Editing a minibinder against a cyanophage baseplate plug domain

Target sequence: MHIEIIKEEIPYRFEMELAKELFTFEVHYNKRYDFFTIGIEKDGQVIVVGEKVVLDSPLFYALNDKRLPKVTITPKDNSGSETRITFENLGETVLLEIGGLL

Starting binder sequence: MKNFTYEELKDLLKAFKEYKKLLLKKDFKALQKLVNDELQGFWYDFYIIVNSGKLSDENTKVAFKNANKFIKEIESLIEELEKEQ

Modelled complex:
């Protein structure tokens, strides 16, 4: 299971239910350095802004904020050959995978 | 601000400081270029406010306050990284 990112529409916001809680995500792309960031809100409150999306690094890890989703969200390479996330490979070989109910 | 490199943090710090300067000048075109080129990872409201073509005095105050918050966070992270050297 994964989060679909429509990179042609970035920047955009979307809502998603994770572990029976509703969140608003905000997706951005930095053209200068070729990276994505994600922000997350709950109940109209901003929790995180500008979290850099990095291969194999769980989003929002180590923030220890109880408002965060009770699942893991980890960018994963499904091809076996990617070394980082790029505009080209996100949504293709690299997916934001949801795992681990907490 | 997790997982940003030292070089990325240095560039972001410079960009946020320039953002504050352009806000005070109300240099709308330069603000749009800066946000679109360098600050698109940080806040949808920055993007919406600047690209809508409308920058009120109230929005300017909020943007300035938020920029200061990010500058403090980035300076703290840079200081941490420099201690490891």
């Amino acid at each position: 299971m994964h989060i679909e990112i429509i990179k042609e529409e970035i920047p955009y916001r979307f809502e998603m239910e994770l572990a029976k809680e509703l969140f608003t995500f905000e997706v951005h792309y930095n053209k200068r350095y070729d990276f994505f960031t994600i922000g997350i809100e709950k109940d109209g409150q901003v929790i995180v802004v500008g979290e850099k999306v990095v291969l194999d690094s769980p989003l929002f890890y180590a923030l220890n904020d109880k408002r965060l989703p009770k699942v893991t969200i980890t960018p994963k390479d499904n091809s076996g050959s990617e070394t980082r996330i790029t505009f080209e490979n996100l949504g293709e070989t690299v997916l934001l995978e949801i795992g681990g109910l907490l | 601000m997790k997982n940003f490199t030292y070089e990325e943090l240095k560039d972001l710090l410079k960009a946020f400081k320039e953002y504050k300067k352009l806000l005070l000048k109300k240099d709308f075109k330069a603000l749009q270029k800066l946000v679109n080129d360098e600050l698109q990872g940080f806040w949808y409201d920055f993007y919406i406010i600047v690209n809508s073509g409308k920058l009120s005095d109230e929005n300017t105050k909020v943007a300035f306050k938020n920029a200061n918050k990010f500058i403090k966070e980035i300076e703290s992270l840079i200081e941490e990284l420099e201690k490891e050297q």

The target was a Bacillales protein containing a cyanophage baseplate Pam3 plug gp18 domain, and the binder was an 85-residue helical miniprotein. The site comprised target strand residues such as Arg13, His28, Asn30 and Phe35, together with loops that included Lys31 to Tyr33 and Val49 to Lys52. All structures and changes in binding described here were computed, and none was measured. The starting binder could not be placed reliably on the target. Each variant was made from the best design so far and compared with it.

The first variant combined F4Q and W43A, in binder loops, with D11L in helix 1, and predicted affinity decreased. Two aromatic side chains and a charge had been removed, but neither design had a dependable placement, so contacts could not explain the decline. The edits were discarded.

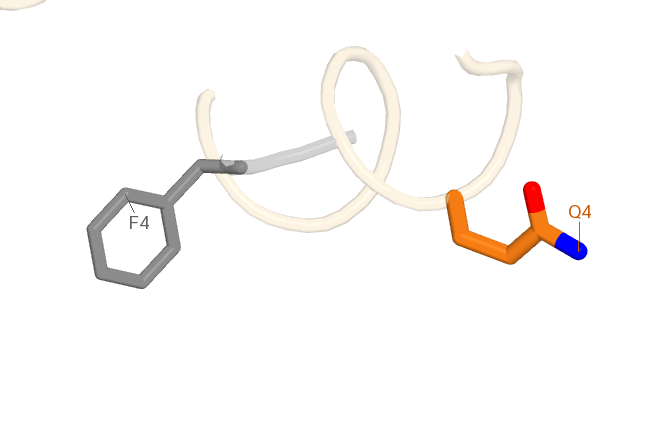
F4Q, with the old binder laid onto the new pose and no target residue near enough to draw; close-ups show old side chains in gray, new ones in orange and target residues in blue. In every panel, a dashed line is a polar contact in that particular model; the discussion ignores those that don't recur across predictions.

The loop edits N3H, F4L and D45E left predicted affinity essentially unchanged. They introduced an imidazole, exchanged an aromatic ring for an aliphatic group and lengthened an acid, yet the binding mode remained uncertain. None was kept.

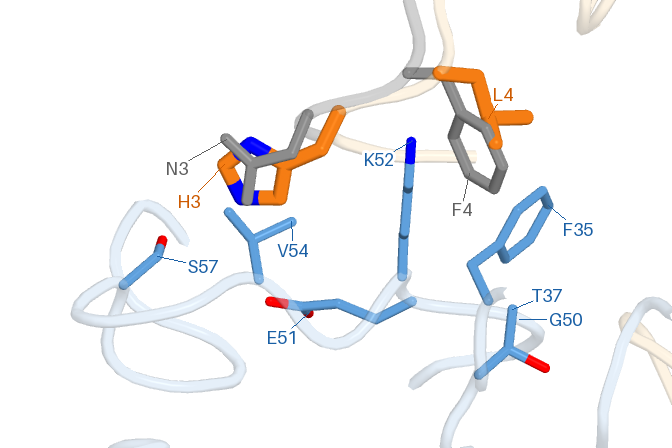
N3H and F4L, with target residues including Phe35, Gly50, Lys52 and Ser57.

With K2S and Q40S, the calculation showed no preference either way. Shortening these two polar loop residues to serine did not settle the binder on the target, and the starting design stood.

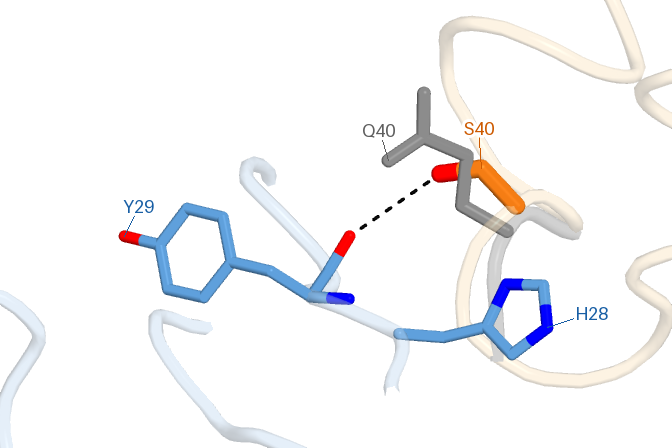
Q40S, with target His28 and Tyr29.

E38L in helix 2 and Y47W in helix 3 were predicted neither to stabilize nor to destabilize the complex appreciably. Contacts could now be described, however: Leu38 lay against target Arg32 and hydrogen bonded through its backbone to target Asn30, while Trp47 rested on target Pro11. These brought no overall advantage, and the pair was dropped.

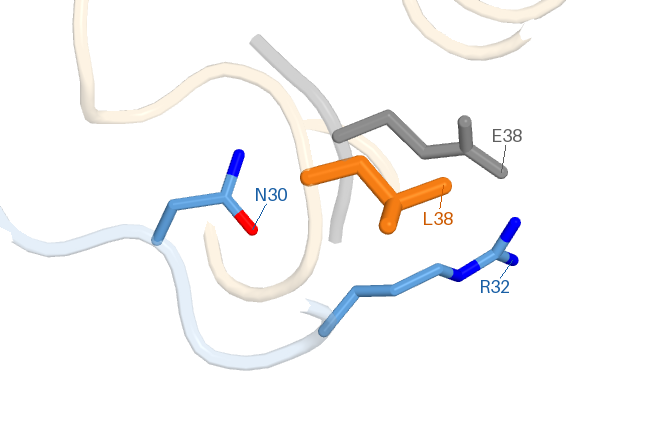
E38L, with target Asn30 and Arg32.

F4Y and Y44P in the loops, together with E7K in helix 1, produced a large increase in predicted affinity. Where the starting binder had no defined contacts, Tyr4 now packed against target Phe35 and Lys52 and hydrogen bonded to the backbone of target Gly50. Lys7 only grazed target Tyr33, as Pro44 did target Glu26. Tyrosine plausibly suited its site by adding a hydroxyl to an aromatic ring, although proline may also have helped by stiffening its loop. The three edits were inseparable here, and together they gave the best design so far.

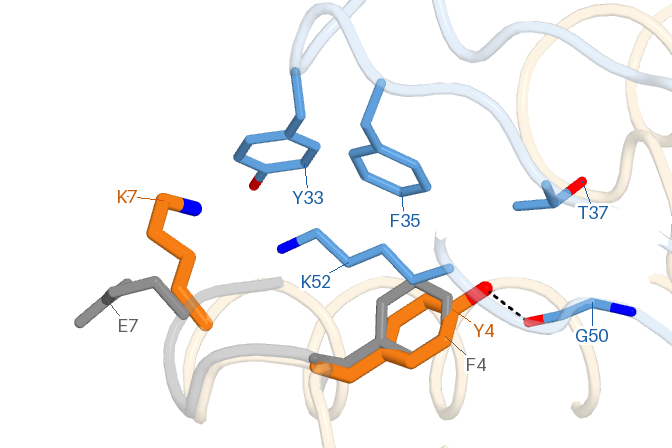
F4Y and E7K, with target Tyr33, Phe35, Thr37, Gly50 and Lys52.

The calculation strongly disfavored K2T and N3V, in the binder's N-terminal loop. Lys2 had scarcely reached target Tyr61 and Ala62, whereas Asn3 had packed against target Lys52 and Val54, bonded to target Ser57 and made a backbone hydrogen bond to target Lys52. The variant had no reliable placement and was rejected. Branching close to the backbone, as in valine and threonine, may have restricted the shape of this loop.

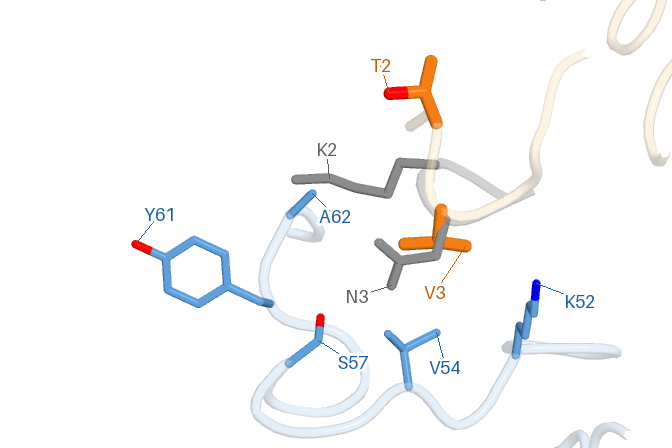
K2T and N3V, with target Lys52, Val54, Ser57, Tyr61 and Ala62.

Predicted affinity fell sharply with N3I, E38L and G41N, which were also set aside. Position 3 again received a β-branched residue, leucine could not preserve the salt bridge from Glu38 to target Arg32, and asparagine added bulk at loop residue Gly41, whose backbone had bonded to target His28. Any of these could have contributed, since the binding mode as a whole became uncertain.

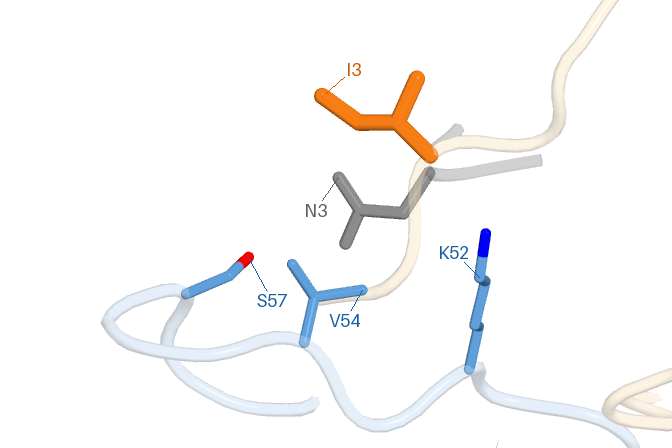
N3I laid onto the earlier design's pose, with target Lys52, Val54 and Ser57.

E8T and D11E in helix 1, with F42W in the loop after helix 2, were predicted to destabilize the complex greatly. Glu8 had lain across target Tyr33 and Phe35 while pairing with target Lys52, a role for which threonine is short and uncharged. Asp11 had engaged target Arg32 and Tyr33, and Phe42 had rested on target Gly50, where a larger ring may have fitted poorly. No dependable placement remained, and the edits were abandoned.

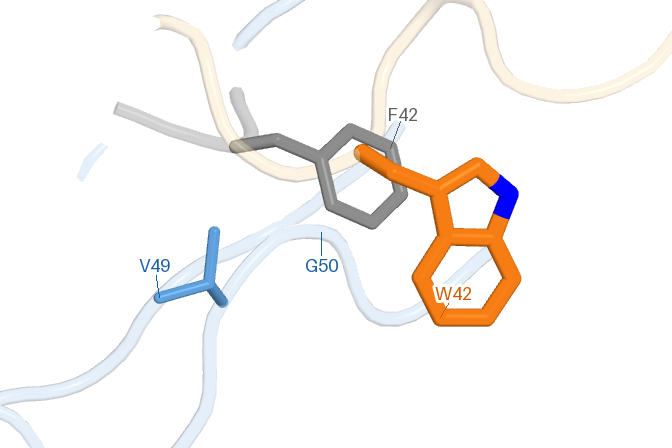
F42W, with target Val49 and Gly50.

D11N with G41D lowered predicted affinity markedly. Asn11 kept the hydrogen bond to target Tyr33 but lost the salt bridge to target Arg32. Asp41 gave up the backbone bond to target His28, instead bonding to target Asn30 and packing against it and target Thr37, while binder Trp43 moved onto target His28. The new contacts did not compensate, perhaps because a side chain at position 41 rearranged the loop. Neither edit was retained.

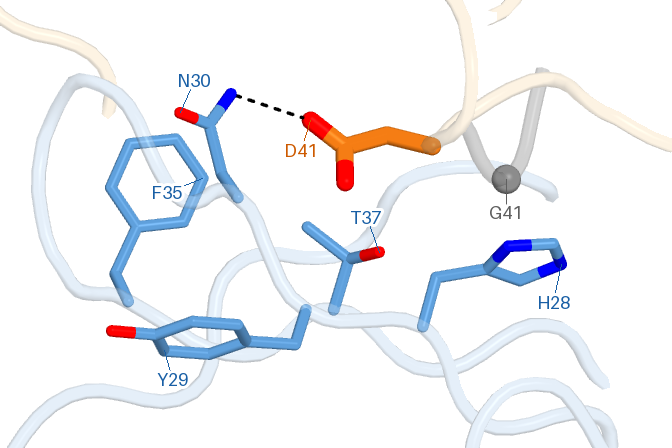
G41D, with target His28, Tyr29, Asn30, Phe35 and Thr37.

The pair E8Q and Q40F was heavily disfavored by the calculation. Glutamine preserved the length of Glu8 but not the charge that had paired with target Lys52, and phenylalanine put a rigid ring where Gln40 had packed against target His28. The binder could no longer be positioned with confidence, and the best design so far was unchanged.

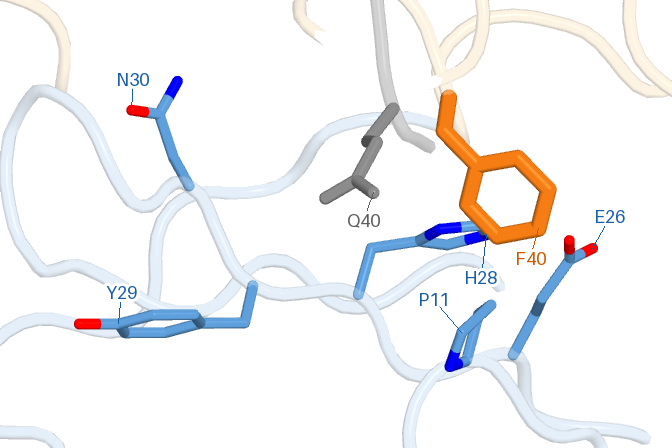
Q40F laid onto the earlier design's pose, with target Pro11, Glu26, His28, Tyr29 and Asn30.

N3G and K7I increased predicted affinity. Gly3 retained the backbone hydrogen bond to target Lys52 but lost the other contacts of asparagine. Ile7 packed against target Tyr33, which lysine had only brushed. Binder Asp11 also settled against that ring, and binder Lys2 gained hydrogen bonds to target Ser57 and the backbone of target Pro58. The Asn3 side chain was thus dispensable in this setting, suggesting that backbone freedom mattered more. Both edits were carried forward.

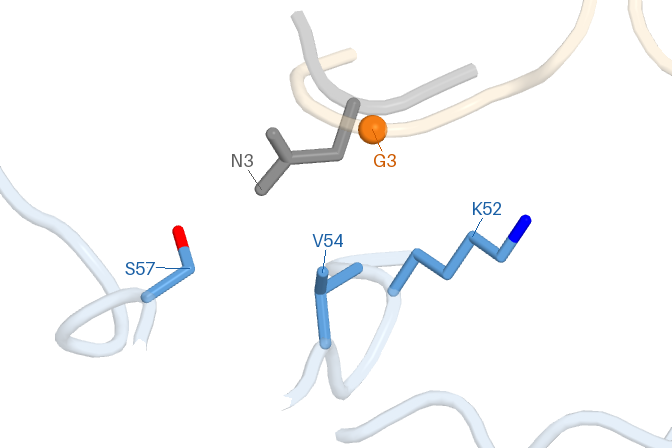
N3G, with target Lys52, Val54 and Ser57.

W43S, with F70Y in helix 4, made little difference to predicted affinity. Neither tryptophan nor serine at position 43 touched the target consistently, and Tyr70 packed against target Val49 just as phenylalanine had. Binder Phe42 also reached that valine, without evident benefit. The edits were not adopted.

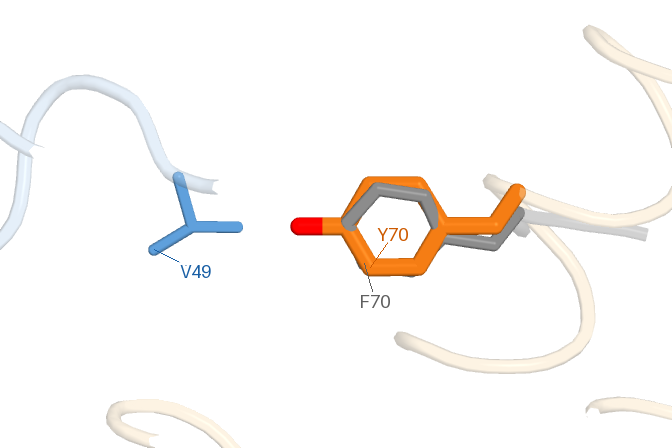
F70Y, with target Val49.

I7E, D11G and Q40S were together predicted to stabilize the complex. Glu7 gave up most of the packing against target Tyr33, and Gly11 lost the interactions of aspartate with target Arg32 and Tyr33. Ser40, however, stayed against target His28 and added two hydrogen bonds to it, one from its backbone. Nearby, binder Asp37 gained a salt bridge and a backbone-to-backbone hydrogen bond with target Lys31, and the backbone of binder Glu38 bonded to target Asn30. Smaller side chains may have let helix 2 and its loop approach more closely. Q40S had earlier been part of a neutral pair, so any benefit from it probably depended on context. This variant became the best design so far.

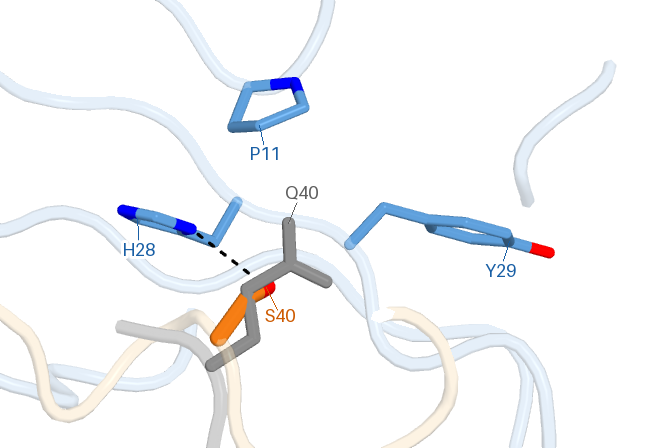
Q40S, with target Pro11, His28 and Tyr29.

A steep drop in predicted affinity followed E38K, W43Q and F70M. Lys38 placed a positive charge beside target Arg32, where glutamate had formed a salt bridge. Gln43 lost the packing that Trp43 had by then made against target Glu26, and Met70 lost contact with target Val49. Binder Gly41 regained its bond to target His28, but binder Asp37 let go of target Lys31 and binder Ser40 lost its backbone bond. Repulsion was a plausible contributor, though not an isolated one, and the variant was discarded.

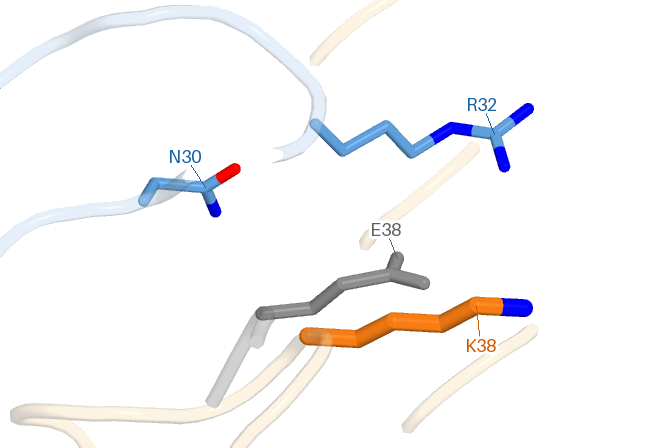
E38K, with target Asn30 and Arg32.

Y4S, E8K and E38D were predicted to destabilize the complex severely. Serine removed the ring that had packed against target Phe35 and Lys52, lysine reversed the charge facing target Lys52, and aspartate shortened the acid that had reached target Arg32. With three well-connected positions altered at once, no reliable binding mode was found, and none of the edits was kept.

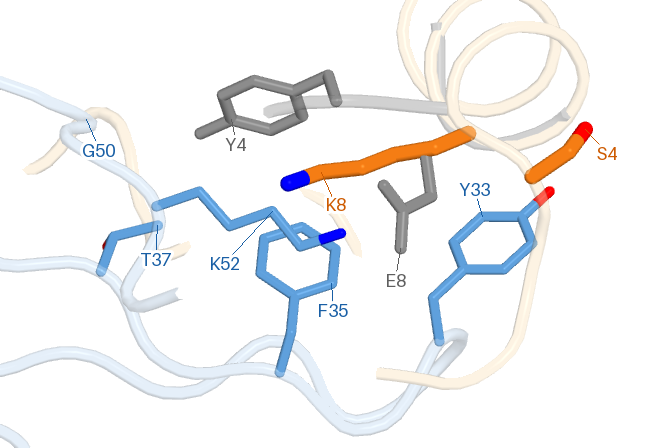
Y4S and E8K laid onto the earlier design's pose, with target Tyr33, Phe35, Thr37, Gly50 and Lys52.

The calculation also weighed heavily against E8W, E38Q and G41Q. The first two removed the acids paired with target Lys52 and Arg32. The third added a side chain to Gly41, which in the best design so far bonded backbone to backbone with target Gly50, an approach that probably left little room. The placement again became uncertain, and the edits were dropped.

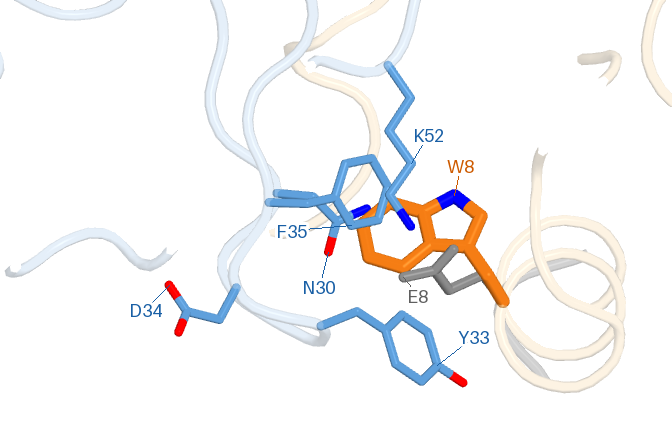
E8W laid onto the earlier design's pose, with target Asn30, Tyr33, Asp34, Phe35 and Lys52.

With G11E and W43H, predicted affinity decreased substantially. Glu11 packed against target Arg32 and Tyr33, which glycine had hardly touched, and formed a salt bridge with the arginine. Yet binder Glu38 lost its packing on that arginine, binder Asp37 lost its backbone bond to target Lys31, and His43 barely reached target Glu26, against which tryptophan had packed. The new salt bridge may have come at the expense of the fit of helix 2. The pair was rejected.

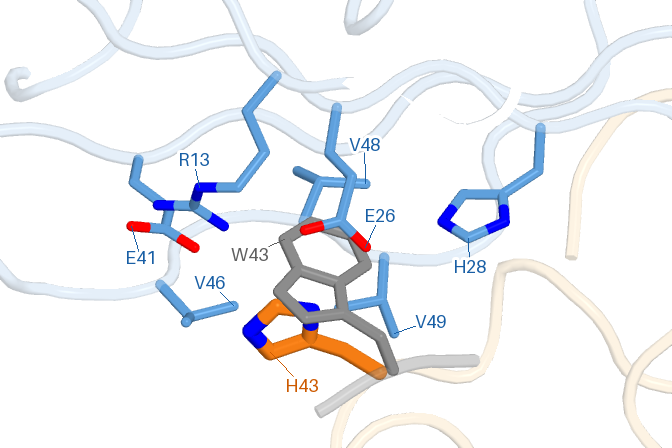
W43H, with target residues including Arg13, Glu26, His28, Val46 and Val49.

K2S, with I48R in helix 3, was favored by the calculation. Lys2 had formed a salt bridge with target Glu51 and hydrogen bonds to target Ser57 and Pro58, whereas Ser2 only skimmed target Glu51, Lys52 and Ala62. Ile48 had made no lasting contact, and Arg48 sat near the like charge of target Arg13. These contacts did not explain the improvement. Both edits were carried forward.

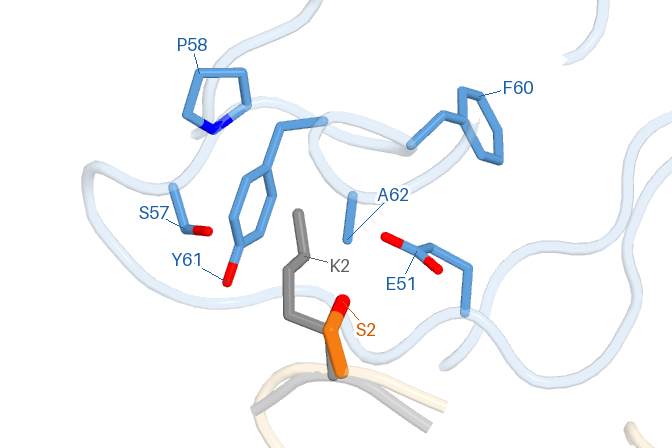
K2S, with target residues including Glu51, Ser57, Pro58 and Ala62.

This last variant was the best overall, with a confidently modelled interface and a predicted affinity far above that of the start. It carried K2S, N3G, F4Y, D11G, Q40S, Y44P and I48R, position 7 having returned to its original glutamate.

Final binder sequence: MSGYTYEELKGLLKAFKEYKKLLLKKDFKALQKLVNDELSGFWPDFYRIVNSGKLSDENTKVAFKNANKFIKEIESLIEELEKEQ

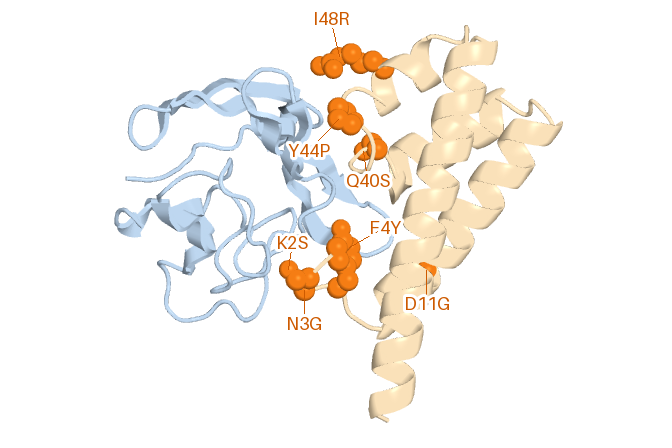
The final complex, with the target in pale blue, the binder in pale orange and side chains that differ from the start as orange spheres.

Because edits always came in groups, the preferences at single positions remained inferences. The predictions favored a binder tyrosine at position 4, packing against target Phe35 and Lys52 and bonding to target Gly50, and acids facing the target's basic loop residues: Glu8 for Lys52, Asp37 for Lys31 and Glu38 for Arg32. They favored small binder residues where the chains approached closely, namely Gly3 at target Lys52, Gly11 near target Arg32, Ser40 at target His28 and Gly41 at target Gly50. Nonpolar packing completed the interface, with binder Phe42 on target Gly50, Pro44 on target Val46 and Val49, Tyr47 on target Pro11 and His28, and an aromatic residue at position 70 on target Val49. Binder Asp45 paired with target Arg13, although it also lay near the like charge of target Glu26.

The predictions disfavored variants with β-branched residues at binder position 3, any tested replacement of Glu8 or Gly41, glutamate at position 11 or phenylalanine at position 40, as well as those that replaced Glu38 once the interface had formed. Overall, they favored preserving close backbone hydrogen bonding and the salt bridges to target Lys52 and Arg32 from positions 8 and 38 over simply adding side-chain contacts.